The starting design was an 87-residue minibinder set against a thioredoxin domain-containing protein from Giardia intestinalis.

Target sequence: MASMHSTDCLGDSGMRQLDVLVFMPDERTQRLFVVQRQQEFLTAIAIQQPRIAEVRVQMHNMRDKEGYTVKYGITAVPTWVFLRDGRELGRIVLEPQRSFTEEIERILKTSTGE

Starting binder sequence: EDLEFKLGFDNGNPELYEEMLKLIVEIAQNSESYEEMLEALKKLYKKYKKKKKLSERQKKFFIGLAKLYVYYEFGEVDDEDIEEIVN

The two are predicted to dock like this:
């Protein structure tokens, strides 16, 4: 049992929360990519991440989000930035190398102290 | 414009989450107006509520997806309208 690890992580629902910033292209391009990429992302979160209790998602349009674009150094879209407690755990730029499921698992494992 | 929403998840029934996503996307693709989409989403939610008791996380997942796809289809979404879908 990893109860000491759970105690180390404070053992509350806040540890099971994830923030995701999604930087998307303009409206027309968003329609084409949002249907496919968002479905893949949402499926990966819903199916492969049962230990995440809540995900807060923020959608950012590059034209209206220059502050966030600069703050997070966004140079390509789409980009998914994974945060916990304001700290960046990792990101996916354009597309995952293998799958959203595998990349999200890798990002979350890195954040838990490896 | 910024859009913020929350998705709830639990350890059970991943097929339910995938089905919700599929049906909500189909509603968005087939709806011609904001009000038509809200009514279709309300009808869908009631079917889930009637057939089985949704967990709070499953309810959050539905609410989050509804908000996302209403915003995607019409460029705007009112939180009160989404809340009315689920009561």
């Amino acid at each position: 049992m990893a109860s000491m690890h759970s105690t180390d992580c404070l053992g509350d629902s806040g540890m099971r929360q994830l923030d995701v910033l999604v930087f998307m292209p303009d409206e027309r391009t968003q329609r084409l990519f949002v249907v496919q990429r968002q479905q893949e992302f949402l499926t990966a979160i819903a199916i492969q991440q049962p230990r995440i209790a809540e995900v807060r998602v923020q959608m950012h349009n590059m034209r209206d989000k220059e502050g966030y674009t600069v703050k997070y150094g966004i140079t390509a879209v789409p980009t998914w930035v994974f945060l916990r407690d304001g700290r960046e755990l990792g990101r996916i730029v354009l597309e995952p190398q293998r799958s959203f499921t595998e990349e999200i698992e890798r990002i979350l494992k890195t954040s838990t102290g490896e | 414009e910024d859009l913020e929403f929350k998705l709830g998840f639990d350890n059970g029934n991943p097929e339910l989450y995938e089905e919700m996503l599929k049906l909500i996307v189909e509603i968005a693709q087939n709806s011609e107006s904001y009000e038509e989409m809200l009514e279709a989403l309300k009808k869908l939610y009631k079917k889930y509520k009637k057939k089985k008791k949704l967990s709070e996380r499953q309810k959050k997942f539905f609410i989050g997806l509804a908000k996302l796809y209403v915003y995607y289809e019409f460029g705007e979404v009112d939180d009160e309208d989404i809340e009315e879908i689920v009561n």

Every structure here was predicted, and each effect rests on a computed assessment of the interface, not a measurement.

The binder laid its first strand alongside a target strand, with the backbones of L3, F5, L7 and the loop residue F9 hydrogen-bonded to target M59, V57, V55 and A53. Its first and third helices leaned on a helical surface bearing target V35, Q39, L42 and A46, and binder K60 formed a salt bridge with target E54.

The first mutant changed L to K at position 3, F to L at position 9 and Y to F at position 17. Predicted affinity held about level, and the starting design was kept. Binder K3 preserved the backbone bond to target M59 but lost the side-chain contact. L9 occupied much the same site as the old ring, and F17 added target L42, so gains and losses may have cancelled.

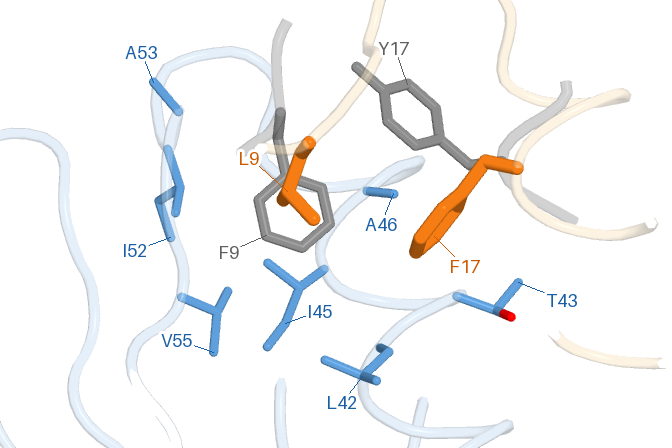
F to L at position 9 and Y to F at position 17 near target L42, A46 and V55, with old side chains gray, new ones orange and target residues blue. Throughout, dashed lines are the polar contacts of just the one model drawn; the text goes by what most predictions agree on, which may be fewer bonds.

With E to P at position 1, K to R at position 6 and Y to L at position 72, predicted affinity rose sharply. At the binder's tip, P1 rested against target Q58 and H60 in place of a backbone bond to target D64, and neighboring D2 gained hydrogen bonds to target M59 and N61. R6 formed a salt bridge with target E54, despite lying near the positive target R56. In the third helix, L72 traded contact with target V35 for a backbone bond to target R31. Rigid proline may have helped extend the strand pairing, although no mutation was tested alone. This became the best design so far.

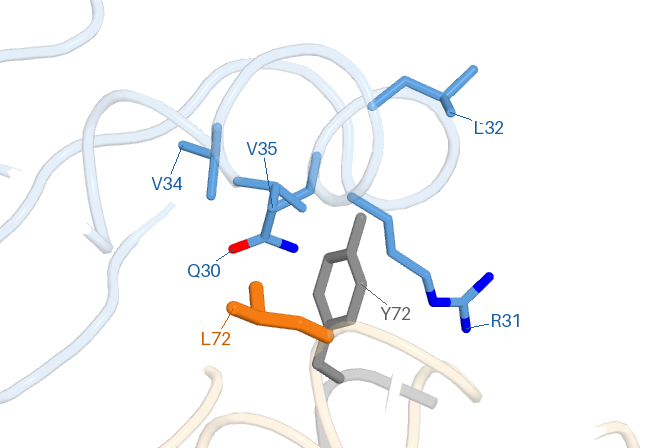
Y to L at position 72, beside target R31, L32 and V35.

Changing F to Q at position 9, K to A at position 60 and L to F at position 65 had a strongly negative predicted effect. Binder F9 had nestled among target I45, A46, Q49, I52, A53 and V55. Glutamine made hydrogen bonds there but lost the packing, probably a poor exchange in a largely nonpolar pocket. A60 gave up the salt bridge to target E54, while F65 still touched target L42.

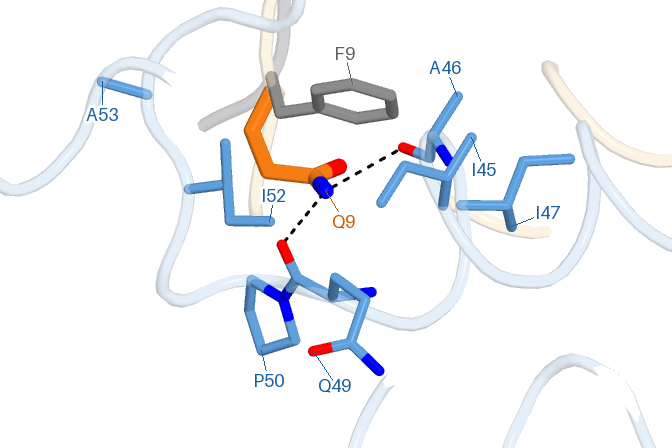
F to Q at position 9, among target I45, Q49, I52 and A53.

The next mutant combined L to F at position 3, F to Y at position 5, L to Y at position 7 and R to A at position 57. Predicted affinity fell steeply. The strand kept its backbone bonds, and Y7 reached target L42 and V57, but Y5 lost the old ring's packing against target V57 and M59. A hydroxyl may suit that greasy surface poorly. Binder R57 had only grazed the target.

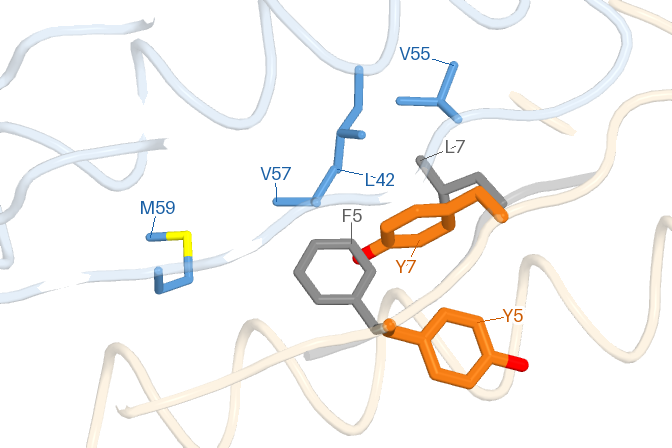
L to Y at position 7 and F to Y at position 5, with target L42, V55, V57 and M59.

For L to I at position 3, E to H at position 4 and F to W at position 5, the predicted effect was large and negative. The binder shifted, its backbone bonds to target V57 and M59 disappeared, and H4 lacked glutamate's hydrogen bond to target Q58. The reshaped side chains apparently could not fit with the strands fully paired.

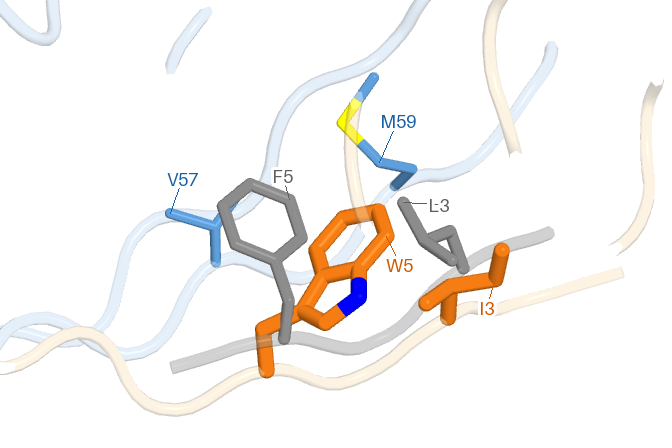
F to W at position 5 and L to I at position 3, beside target V57 and M59.

After mutation of F to A at position 5, F to M at position 9 and N to D at position 11, predicted affinity fell. The binder adopted a different placement, in which none of the new residues held a consistent contact. Removing both rings at once may have left the strand and loop without their hydrophobic anchors.

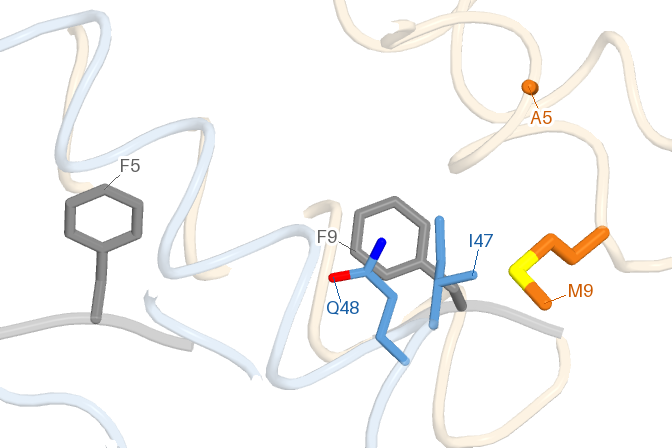
F to M at position 9 and F to A at position 5 with target I47 and Q48, the old binder overlaid on the new placement.

A mutant carrying D to T at position 2, E to D at position 4 and F to Q at position 9 showed a large fall in predicted affinity. In the strand, T2 lost the hydrogen bond to target N61, and D4 exchanged target Q58 for a salt bridge with target R56. Q9 touched target A46 and A53 but missed target I45, I52 and V55, again suggesting that an amide filled this pocket poorly.

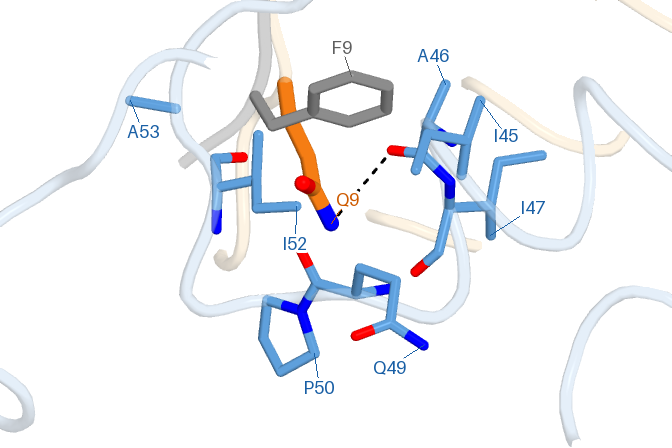
F to Q at position 9, with target A46, Q49 and A53.

Mutating R to V at position 6, L to I at position 7 and Y to W at position 17 lowered predicted affinity greatly. V6 touched target E54 but could not pair with its charge, and binder K60 lost its bridge to the same residue. I7 kept the strand bond, and W17 met target A46 instead of target Q49. Leaving the carboxylate without either partner was a plausible cost.

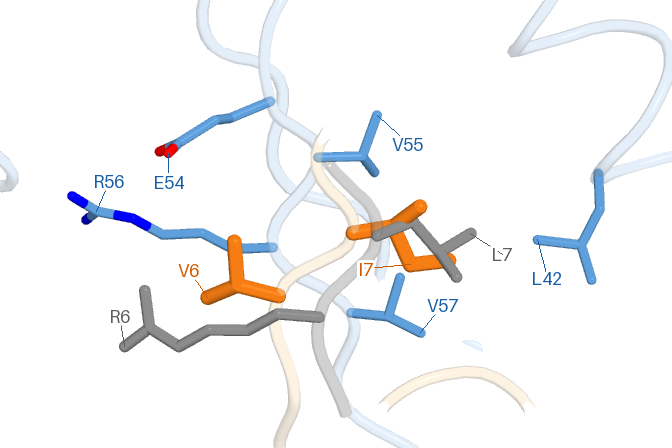
L to I at position 7 and R to V at position 6, near target L42, E54, V55 and R56.

When R to V at position 6 came with Y to G at position 69 and Y to R at position 71, the predicted effect was negative. The bridge from position 6 to target E54 vanished again, and G69 lost contact with target L42. Glycine also tends to destabilize helices. A new salt bridge between binder R71 and target E27 evidently did not compensate.

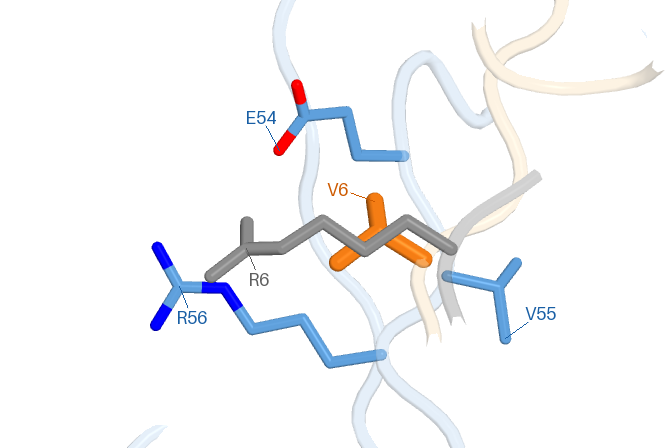
R to V at position 6, opposite target E54, V55 and R56.

Another mutant joined D to Q at position 2, D to V at position 10, L to S at position 21 and V to P at position 25. Its predicted affinity dropped markedly. In the first helix, L21 had lain against target Q39, L42 and T43, and V25 against target Q39. Small, polar serine and helix-breaking proline gave up that packing. Q2 lost the hydrogen bond to target N61, and although V10 gained a backbone bond to target A46, adjacent F9 slipped away from target I45, A53 and V55.

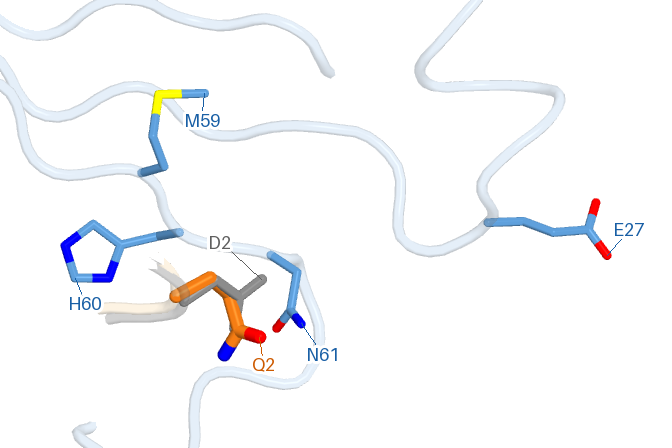
D to Q at position 2, near target M59, H60 and N61.

Together, L to F at position 3, N to K at position 11 and L to Y at position 72 had a strongly negative predicted effect. The contacts did not explain it well. F3 still met target M59, K11 bonded to the backbone of target P50, and Y72 gained target M24, V35 and Q38, though binder F9 and Y17 parted from target Q49.

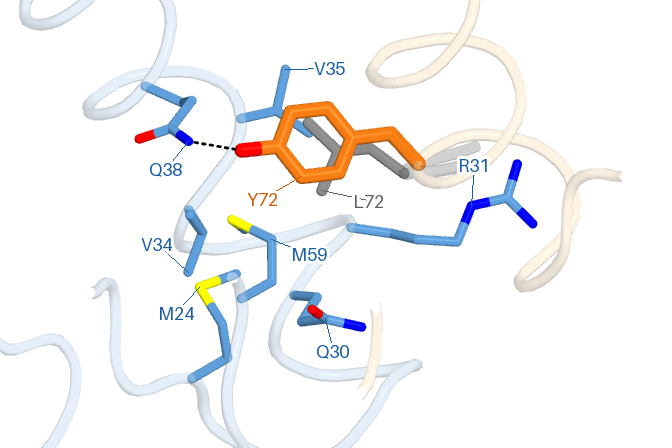
L to Y at position 72, among target M24, R31, V35 and Q38.

With P to A at position 1, F to W at position 9 and D to Y at position 10, predicted affinity fell a long way. A1 merely brushed the surface that proline had covered. Y10 gained a backbone bond to target A46, but W9 lost the one to target A53 and moved toward target I47 and P50, as though too large for the pocket. Binder L21 also lost target L42 and T43.

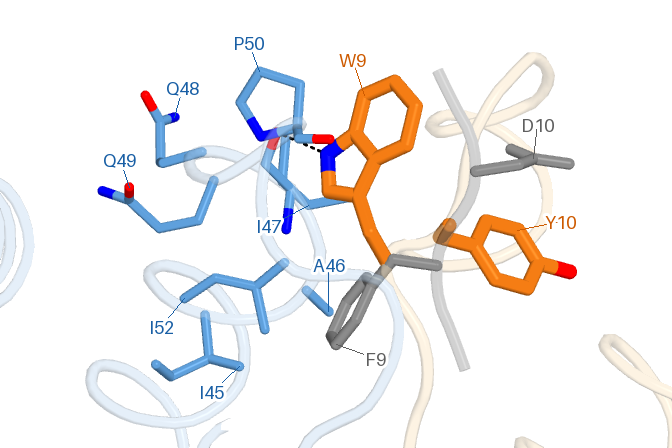
F to W at position 9 and D to Y at position 10, beside target A46, I47, Q49 and P50.

The combination of P to E at position 1, V to E at position 25 and Y to L at position 48 sharply reduced predicted affinity. E1 lost proline's contacts with target Q58 and H60, and E25 replaced packing against target Q39 with a hydrogen bond. Position 48, in the binder's second helix, had no lasting target contact before or after, so any effect there was probably indirect.

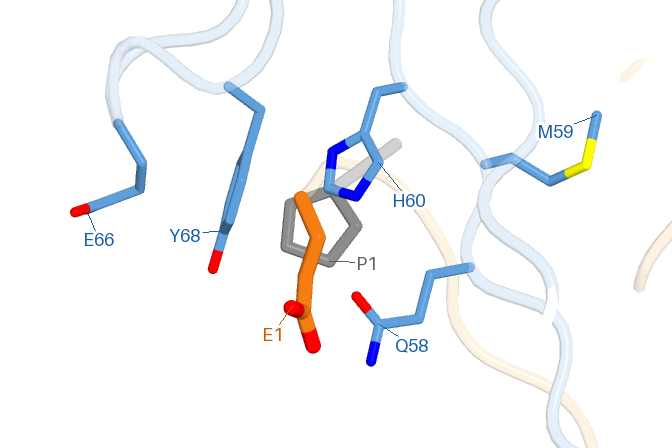
P to E at position 1, near target Q58, M59 and H60.

Combining P to E at position 1 with L to F at position 3 and N to K at position 11 gave a large negative predicted effect. E1 lay near target D64, where like charges could repel, and binder D2 lost its bonds to target M59 and N61. F3 kept leucine's contacts, and K11 touched target P50. The pattern fitted the idea that proline organized the start of the strand.

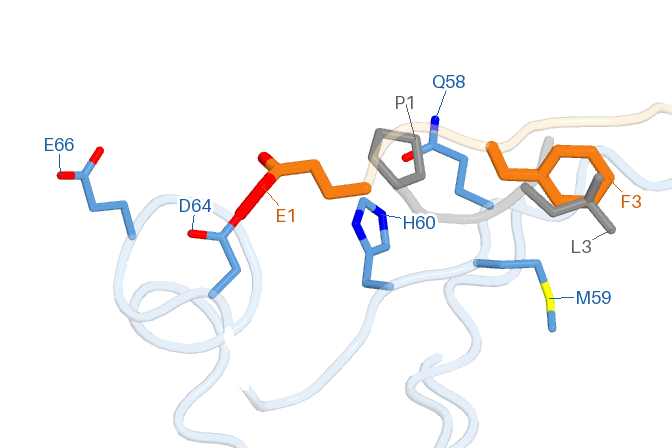
P to E at position 1 and L to F at position 3, with target M59, H60 and D64.

The following mutant changed F to Y at positions 5 and 9, N to L at position 11 and Y to F at position 71. Predicted affinity declined. The binder sat differently, with neither new tyrosine engaged, L11 just grazing target A46, and F71 lodged among target M24, R31 and M59 to N61. The added hydroxyls may have disfavored the two original nonpolar sites.

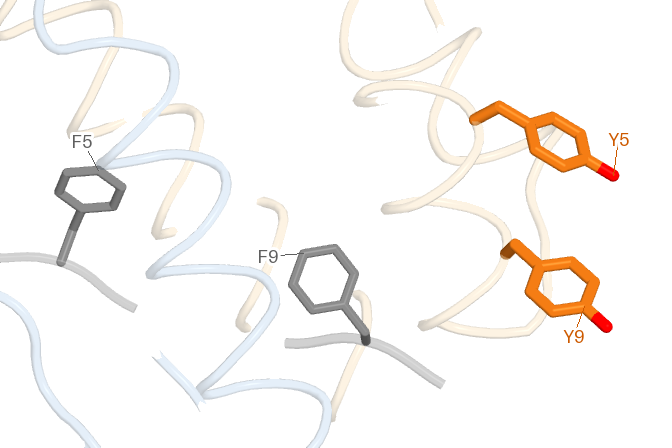
F to Y at positions 5 and 9, with the old binder overlaid on the new placement and no target residue near enough to draw.

Changing F to L at position 9, E to L at position 18 and E to F at position 73 had a positive predicted effect. L9 retained the backbone bond to target A53 and much of the pocket. Neither glutamate had offered much contact, whereas L18 in the first helix met target T43, and F73 in the third covered target L32 and V35 while its backbone bonded to target R28. Binder L68 and Y71 gained contacts too. Since L9 had also appeared in a neutral mutant, broader hydrophobic coverage by the helices was the likelier cause. All three mutations entered the best design so far.

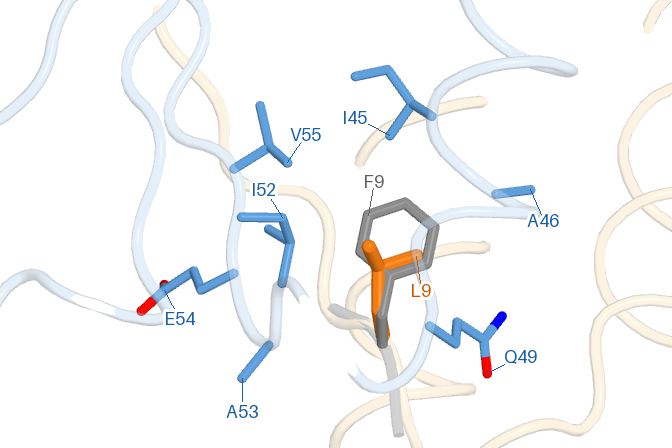
F to L at position 9, among target I45, Q49, I52 and A53.

On that background came L to I at position 21, K to N at position 22, Q to S at position 58 and Y to F at position 69. Predicted affinity rose. N22 hydrogen-bonded to target Q39, where lysine had made no stable contact. I21 kept target Q39 and L42 but lost target T43, F69 stayed against target L42, and S58 remained out of contact. The new bond between amides may have helped, but it was not tested separately, and all four mutations were kept.

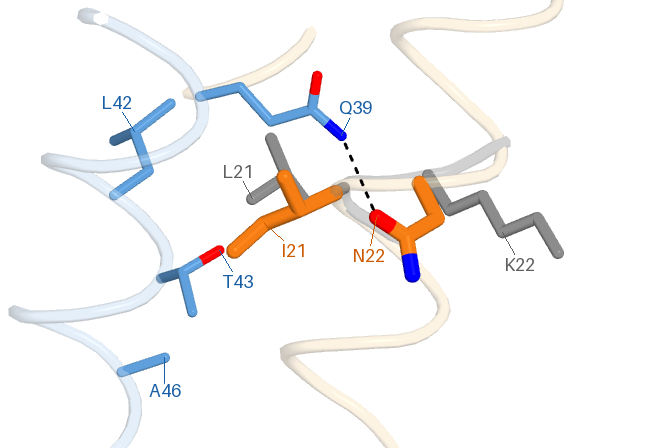
L to I at position 21 and K to N at position 22, beside target Q39, L42 and T43.

This mutant was the best design overall, with predicted affinity far above the start. It carried the new residues P1, R6, L9, L18, I21, N22, S58, F69, L72 and F73.

Final binder sequence: PDLEFRLGLDNGNPELYLEMINLIVEIAQNSESYEEMLEALKKLYKKYKKKKKLSERSKKFFIGLAKLFVYLFFGEVDDEDIEEIVN

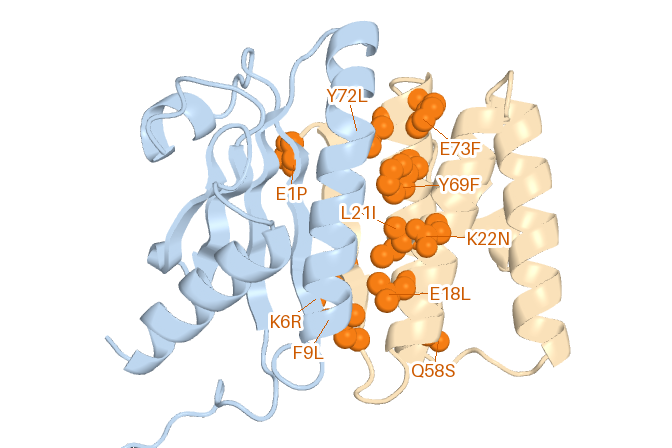
The final complex, with the target pale blue, the binder pale orange and side chains that differ from the start as orange spheres.

The predictions favored a binder strand paired along target A53 to M59. Because mutations came in groups, the preferences at single positions remain inferences: proline at position 1 against target Q58 and H60, aspartate at 2 for target N61, leucine at 3 and phenylalanine at 5 over the patch formed by target V57 and M59, positive side chains at 6 and 60 for target E54, and leucine or phenylalanine at 9 beside target I45 and I52. On the binder's helices, they favored nonpolar side chains at positions 18, 21, 25, 65, 68, 69, 72 and 73, covering the target surface from L32 to T43, with a hydrogen-bonding amide at 22 for target Q39. They disfavored mutants that put polar or larger side chains at 5 or 9, stripped both rings at once, replaced the terminal proline, removed a charge partner of target E54, or placed glycine or proline in the contacting helices.